Tuning a minibinder against ferredoxin-thioredoxin reductase

The target is the catalytic chain of chloroplast ferredoxin-thioredoxin reductase.

Target sequence: MKALQASTSYSFFSKSSSATLQRRTHRPQCVILSKVEPSDKSVEIMRKFSEQYARKSGTYFCVDKGVTSVVIKGLAEHKDSLGAPLCPCRYYDDKAAEATQGFWNCPCVPMRERKECHCMLFLTPENDFAGKDQTIGLDEIREVTANM

Starting minibinder: MSKEELLKEFLRKAKEFEKLVKRKKDKKTVRVVRLFRAFVENGSGGGFKEFNFNFLVRIFEKLPKRYFKDVDDEIKSRFKELRKIFRELEKFNQ

Predicted structure:
Amino acid sequence: MKALQASTSYSFFSKSSSATLQRRTHRPQCVILSKVEPSDKSVEIMRKFSEQYARKSGTYFCVDKGVTSVVIKGLAEHKDSLGAPLCPCRYYDDKAAEATQGFWNCPCVPMRERKECHCMLFLTPENDFAGKDQTIGLDEIREVTANM
Amino acid sequence: MSKEELLKEFLRKAKEFEKLVKRKKDKKTVRVVRLFRAFVENGSGGGFKEFNFNFLVRIFEKLPKRYFKDVDDEIKSRFKELRKIFRELEKFNQ
């Protein structure tokens, strides 16, 4: 089932270019429904946390704050869905188990021990991708991640 | 193609694209390509199951809109090739 070519009834883009005959549903792939927006409260919590931790750890946000924005939203999504800010950049076989164990909850063990942030949220000044900022506004996050 | 083959192809093409952009002296685009390559390299360091391609696609979709609308067509075309590979990789994360 090529869900992206899904035809008329449930395509969020309703492009009739899908050659399908299919209708009955077999679907789906609920890709649309899997994009869950985090609560505004959680985004603000993770935004403030990120600013505070960057200052405390002597690290900076990425030169491209689009990365910073997407990562902060990803942390907020996990805070809402798992109750913990599990790193969004890694694949996990069992997110609930990882969130309970805590190794990859932001700030994760590699970040706390070695300043290694795989999401490039917290970057040391020597990192080629480190910017000059330790602040990011809520409006900036919303603008960059609109329709994500 | 397998997930491993697609990842290797992405890294090879990203490195080649970085060289192209350096020759054109487009420092902003070089940095973006290096950033995408670094994400893939960091995410693959612990194996394929440690890399969240769905999350990186979200970054890839936003950055092109912000950075590539005013670059030349060769750069745009090569970036579209990289994005296509990421779209294939996304299928492995479901």
């Amino acid at each position: 089932m090529k869900a992206l070519q899904a035809s008329t009834s449930y395509s969020f883009f309703s492009k009739s270019s899908s050659a399908t005959l299919q209708r009955r549903t077999h679907r789906p792939q609920c890709v649309i429904l899997s994009k869950v927006e985090p609560s505004d409260k959680s985004v603000e919590i993770m935004r403030k946390f990120s600013e505070q931790y960057a200052r405390k750890s002597g690290t900076y946000f990425c030169v491209d704050k689009g990365v910073t924005s997407v990562v902060i939203k990803g942390l907020a999504e996990h805070k809402d869905s798992l109750g913990a800010p599990l790193c969004p950049c890694r694949y996990y076989d069992d997110k609930a188990a990882e969130a309970t164990q805590g190794f990859w909850n932001c700030p994760c063990v590699p970040m706390r021990e070695r300043k290694e942030c795989h999401c490039m949220l917290f970057l040391t000044p020597e990192n080629d991708f480190a910017g000059k900022d330790q602040t990011i506004g809520l409006d900036e996050i919303r603008e960059v991640t609109a329709n994500m | 193609m397998s997930k491993e083959e697609l990842l290797k192809e992405f890294l090879r093409k990203a490195k080649e694209f970085e060289k192209l952009v350096k020759r054109k002296k487009d420092k902003k685009t070089v940095r973006v390509v290096r950033l995408f390559r670094a994400f893939v390299e960091n995410g693959s360091g612990g194996g394929f199951k440690e890399f969240n391609f769905n999350f990186l696609v979200r970054i890839f979709e936003k950055l092109p809109k912000r950075y590539f609308k005013d670059v030349d067509d060769e750069i745009k075309s090569r970036f579209k090739e990289l994005r296509k590979i990421f779209r294939e990789l996304e299928k492995f994360n479901q």

Every structure and every effect on binding here is a computer prediction, not a measurement.

What does F39H+E50K+N52G do to predicted binding? It weakens it. The mutations change Phe39 in the binder's second helix and two of its loop residues, but neither this variant nor the start can be placed reliably on the target, so no contacts explain the drop. The starting design remains the incumbent.

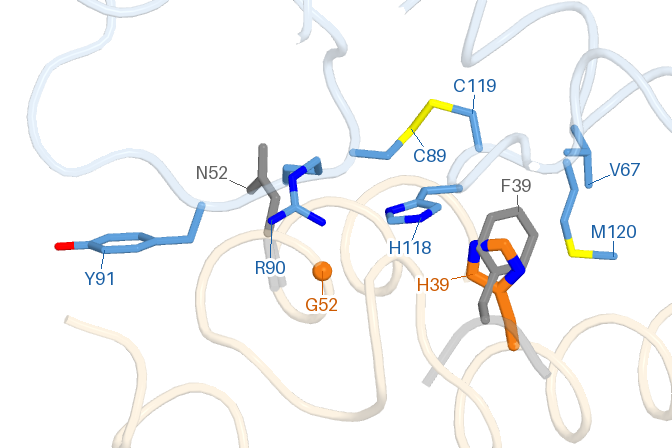
F39H and N52G with target Cys89, Arg90, Tyr91 and Met120, showing old side chains in gray, new ones in orange and target residues in blue. Dashes in these pictures mark polar contacts in a single prediction; the description keeps to bonds found in a majority of the models.

How does L35I+F36M+F51Y stack up against the incumbent on modelled binding? Far ahead, and all three mutations are kept. The binder now has a definite position on the target. In helix 2, Ile35 rests against target Met120 and Phe129, a natural hydrophobic match, while Met36 makes no consistent contact. In the loop, Tyr51 only grazes target Cys89, Arg90, Tyr91 and His118. Ile35 is the tempting explanation, but its effect is not isolated.

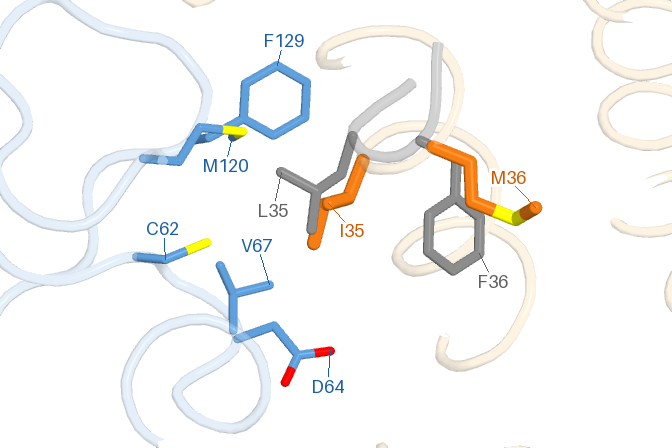
L35I and F36M with target Val67, Met120 and Phe129.

In which direction is F39S+K62R expected to shift affinity? Sharply downward, and the variant is dropped. The incumbent's Phe39 sits against target Val67, Cys119 and Met120, and its Lys62, in helix 3, lies along target Val70 and Met148. The variant has no dependable placement. A small polar serine probably cannot cover the hydrophobic patch as the ring does, though Arg62 may share the blame.

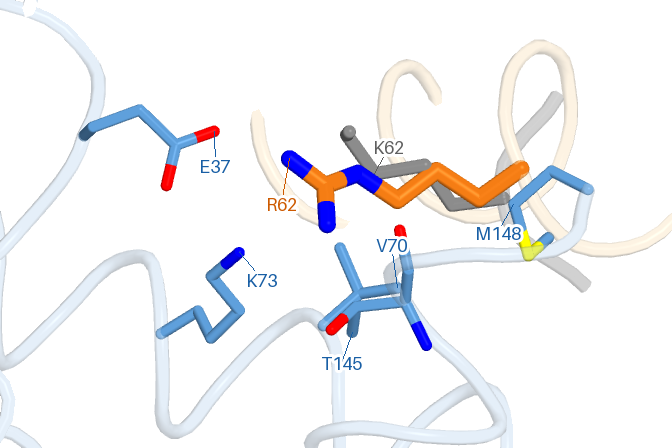
K62R, overlaid on the earlier design's pose, with target Val70, Lys73 and Met148.

What does A38L+Q94N do to computed binding? It weakens it greatly. In the incumbent, Ala38 of helix 2 touches target Phe129, and the terminal Gln94 just brushes target Tyr91. Leucine may fit poorly beside that phenylalanine, but the variant's docking is too uncertain to show it.

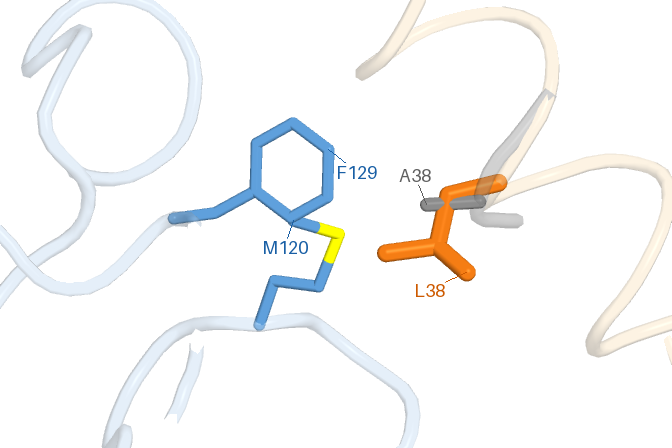
A38L with target Met120 and Phe129.

How does A38L+K62H+N93V compare with the incumbent on predicted binding? Far behind, with no clear binding position. Besides changing binder positions 38 and 62, it replaces Asn93 in helix 4, which leans on target Tyr91. A second large loss involving Leu38 casts suspicion on that residue without proving the case.

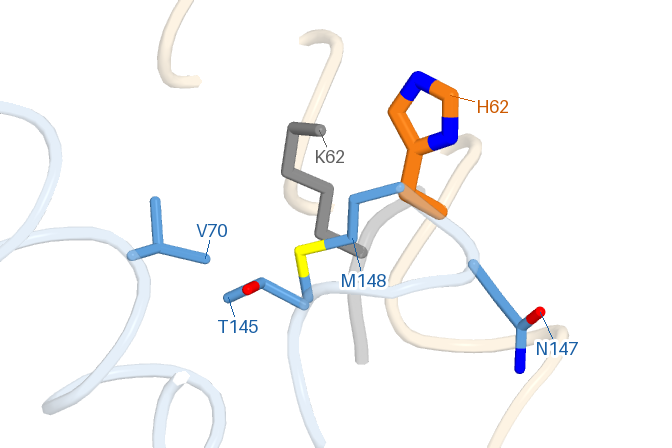
K62H with target Val70, Thr145 and Met148.

Which way should S44L+E50D move affinity? Neither way: predicted affinity is about unchanged, and the incumbent stays. Binder position 44 has no lasting target contact as serine or leucine. In the loop, Asp50 keeps Glu50's salt bridge to target Arg90 and its backbone hydrogen bond with target Tyr91. It loses the packing against that arginine, while binder Phe48 picks up target His118. Either acid seems to serve.

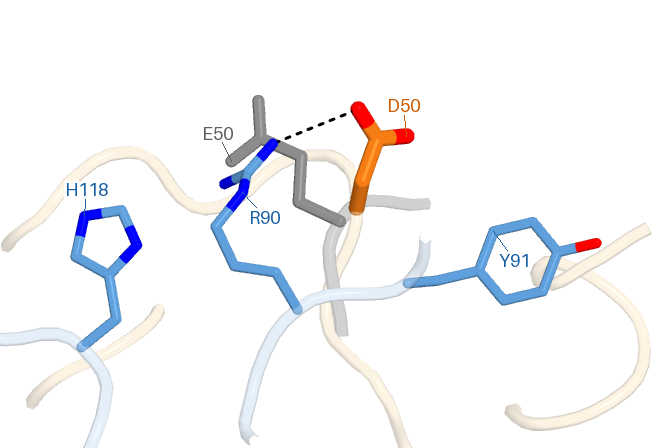
E50D with target Arg90, Tyr91 and His118.

What does F55R+L63W do to modelled binding? It weakens it severely, leaving no trustworthy complex. Both sites are in helix 3, where the incumbent's Phe55 nestles among target Val70, Val71, Gly74, Pro88 and Cys89, and its Leu63 meets target Gly66. A charged arginine is probably ill suited to that nonpolar pocket, and the bulky tryptophan may add trouble of its own.

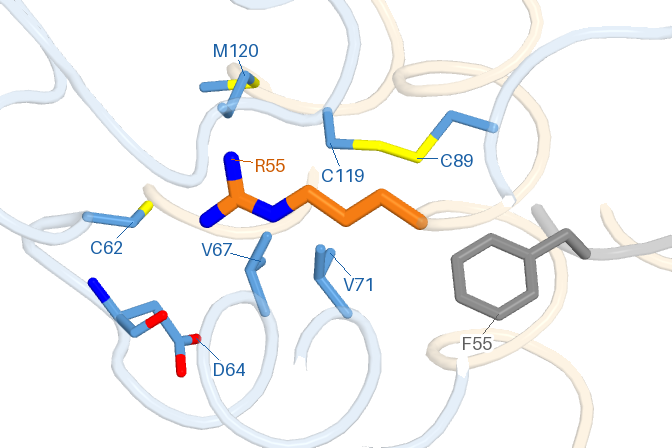
F55R, overlaid on the earlier design's pose, with target Val67, Val71 and Cys89.

How does R34Y+K65Y measure up to the incumbent? Far behind in predicted binding. Before the change, Arg34 in helix 2 lies against target Phe129, and Lys65 in helix 3 skims target Met148. The variant cannot be placed with confidence, and the old contacts do not reveal which tyrosine is the problem.

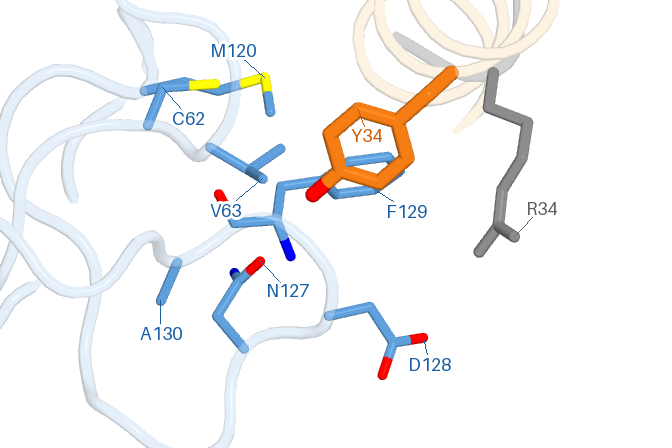
R34Y, overlaid on the earlier design's pose, with target Val63, Asp128 and Phe129.

In which direction does K49Y+F55Y+E61N shift computed affinity? Steeply down, again without a settled complex. The incumbent's loop residue Lys49 hardly reaches target Tyr91, and its Glu61 in helix 3 has no stable contact. That makes F55Y the main suspect, since it would bring a hydroxyl into a nonpolar pocket, although the other mutations cannot be cleared.

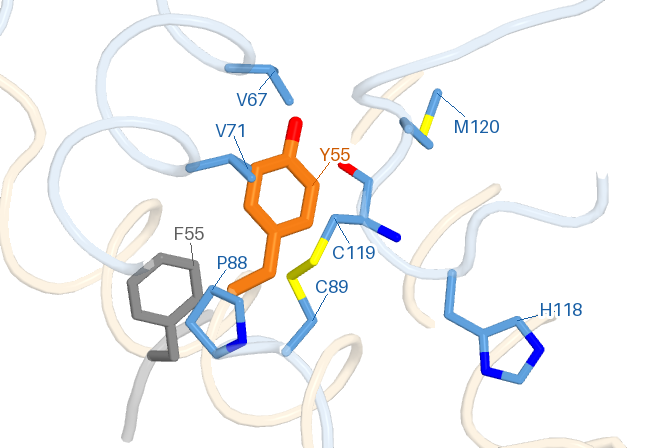
F55Y, overlaid on the earlier design's pose, with target Val71, Pro88 and Cys89.

What does S44G+F55L do to predicted binding? It weakens it. Binder Leu55 still reaches target Val70, Pro88 and Cys89, but loses the ring's contacts with target Val71 and Gly74. The smaller hydrophobic side chain apparently fills only part of the pocket. Binder position 44 remains without a regular partner, though glycine could loosen helix 2.

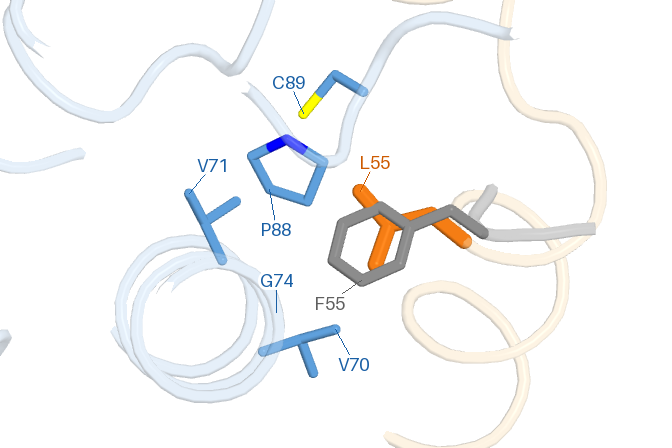
F55L with target Val70, Val71, Gly74, Pro88 and Cys89.

How does A38R+K62A stack up against the incumbent on computed binding? Far ahead, and it becomes the new incumbent. Binder Arg38 keeps alanine's contact with target Phe129 and adds target Met120. Binder Ala62 gives up target Val70 but still touches target Met148. Elsewhere, binder Leu63 gains target Val67, and binder Tyr67 leaves target Asp64.

Size alone therefore seems not to explain the Leu38 results. Arginine's long, flexible chain may lie across this surface in a way that branched leucine cannot. Trimming position 62 could matter just as much, since arginine and histidine there both appear in losing variants.

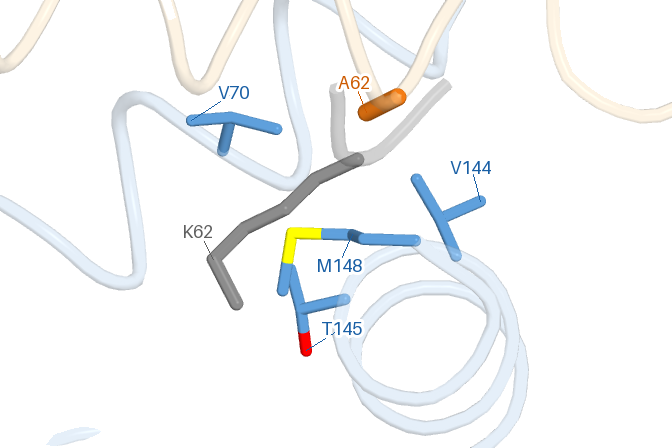
K62A with target Val70 and Met148.

Which way is E50D+L56H expected to move affinity? Upward, and both mutations are carried forward. In the incumbent it is made from, Glu50 has only the backbone hydrogen bond with target Tyr91; Asp50 keeps it and restores the salt bridge to target Arg90. In helix 3, His56 meets target Cys89, whereas Leu56 has no steady partner. Binder Asn52 also gains packing with target Tyr91, while binder Leu63 leaves target Gly66 and Val67. Because E50D makes little difference in its earlier pairing, the gain may come from His56, the changed surroundings or both.

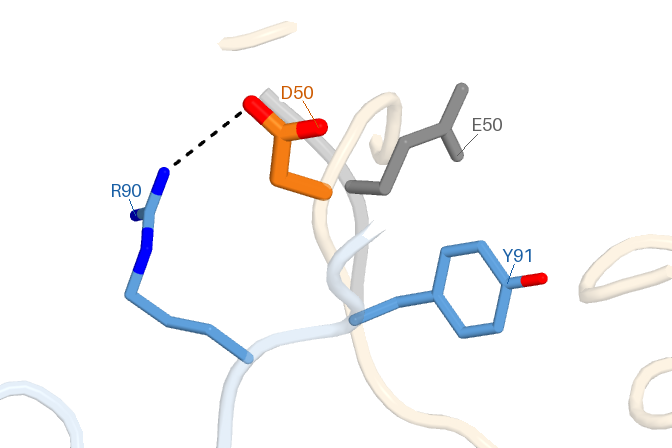
E50D with target Arg90 and Tyr91.

What does R31L+K65R do to modelled binding? Nothing notable, so the incumbent holds. In helix 2, Leu31 keeps Arg31's contact with target Val63 and adds target Phe129. Binder Lys65, by now hydrogen bonded to the backbone of target Glu143 and Val144, gives way to an arginine that bonds to the backbone of target Ala146 and rests on target Met148. Binder Leu63 regains target Gly66. Extra contacts need not add up to a better design.

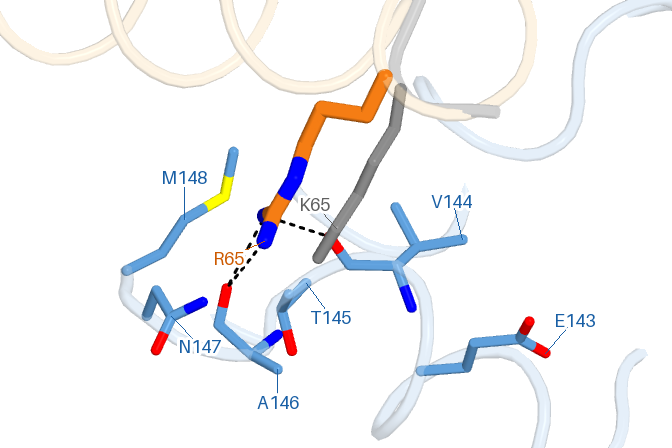
K65R with target Glu143, Val144, Ala146 and Met148.

How does K65R+N93Q fare against the incumbent on predicted binding? It falls behind. Binder Arg65 again trades the backbone of target Glu143 and Val144 for that of Ala146. Binder Gln93 still touches target Tyr91 but loses Asn93's backbone hydrogen bond to it. These changes plausibly outweigh the new packing of binder Asp50 against target Arg90 and of binder Leu63 against target Gly66 and Val67.

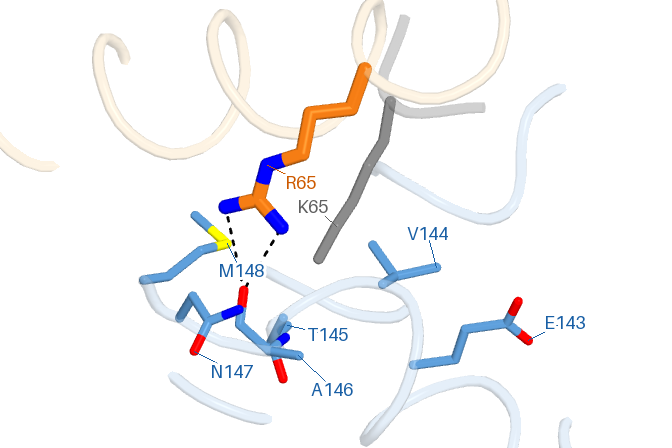
K65R with the target stretch from Glu143 to Met148.

In which direction does N42K+K65R shift predicted affinity? Far downward. Asn42 in helix 2 lightly touches target His118 and Met120, whereas Lys42 holds no contact, and Arg65 makes the same backbone trade. Binder Asn52 loses its packing with target Tyr91, although binder Asp50 gains packing with target Arg90 and binder Arg58 escapes the like charge of target Lys73. Since K65R also appears in a level variant, Lys42 is the likelier culprit, but the contacts do not explain so large a loss.

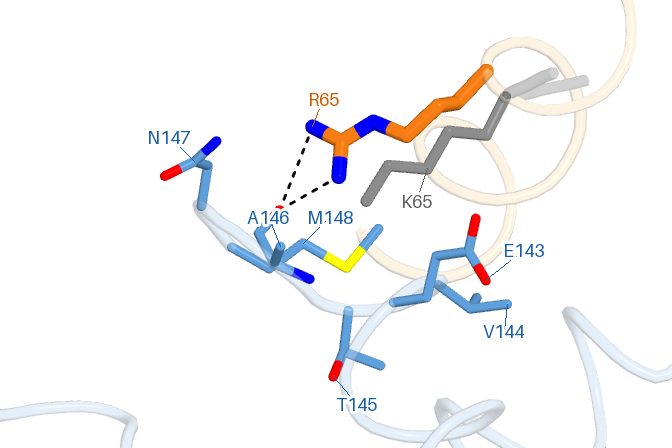
K65R with target Glu143, Val144 and Ala146.

The best design overall is L35I+F36M+A38R+E50D+F51Y+L56H+K62A, which has a confidently modelled interface and is predicted to bind far better than the start.

Final sequence: MSKEELLKEFLRKAKEFEKLVKRKKDKKTVRVVRIMRRFVENGSGGGFKDYNFNFHVRIFEALPKRYFKDVDDEIKSRFKELRKIFRELEKFNQ

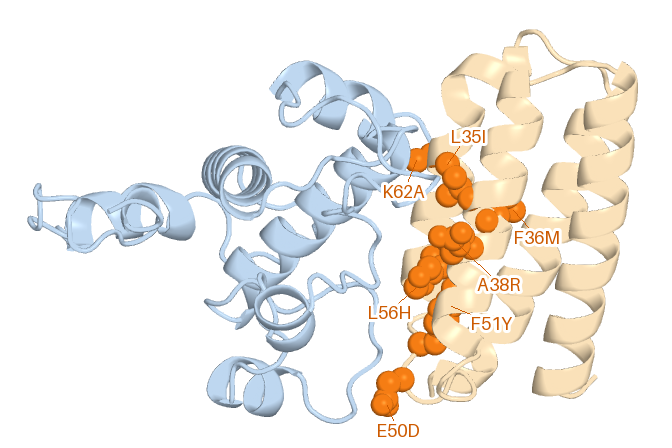
The whole final complex, with the target in pale blue, the binder in pale orange and side chains that differ from the start as orange spheres.

The predictions favor a binder that covers the target's hydrophobic surfaces closely. Binder Phe55 suits the pocket formed by target Val70, Val71, Gly74, Pro88 and Cys89, with binder Ile59 alongside on target Val67 and Val70. Binder Phe39 covers target Val67, Cys119 and Met120, while the binder's Ile35 and long-chained Arg34 and Arg38 gather around target Phe129. Alanine at binder position 62 is favored together with Arg38.

Polar contacts complete the interface. An acid at binder position 50 pairs with target Arg90, and binder Arg58 pairs with target Glu77. Binder Asn52 hydrogen bonds to the target backbone from Pro88 to Arg90, binder Asn93 to target Tyr91, and binder Lys65 to the backbone of target Glu143 and Val144.

On the binder, the predictions argue against a charged, hydroxyl-bearing or smaller residue at 55, serine at 39, leucine at 38 and lysine at 42, and they show no benefit from arginine at 65. Every variant combines mutations, so each of these single-position preferences is an inference.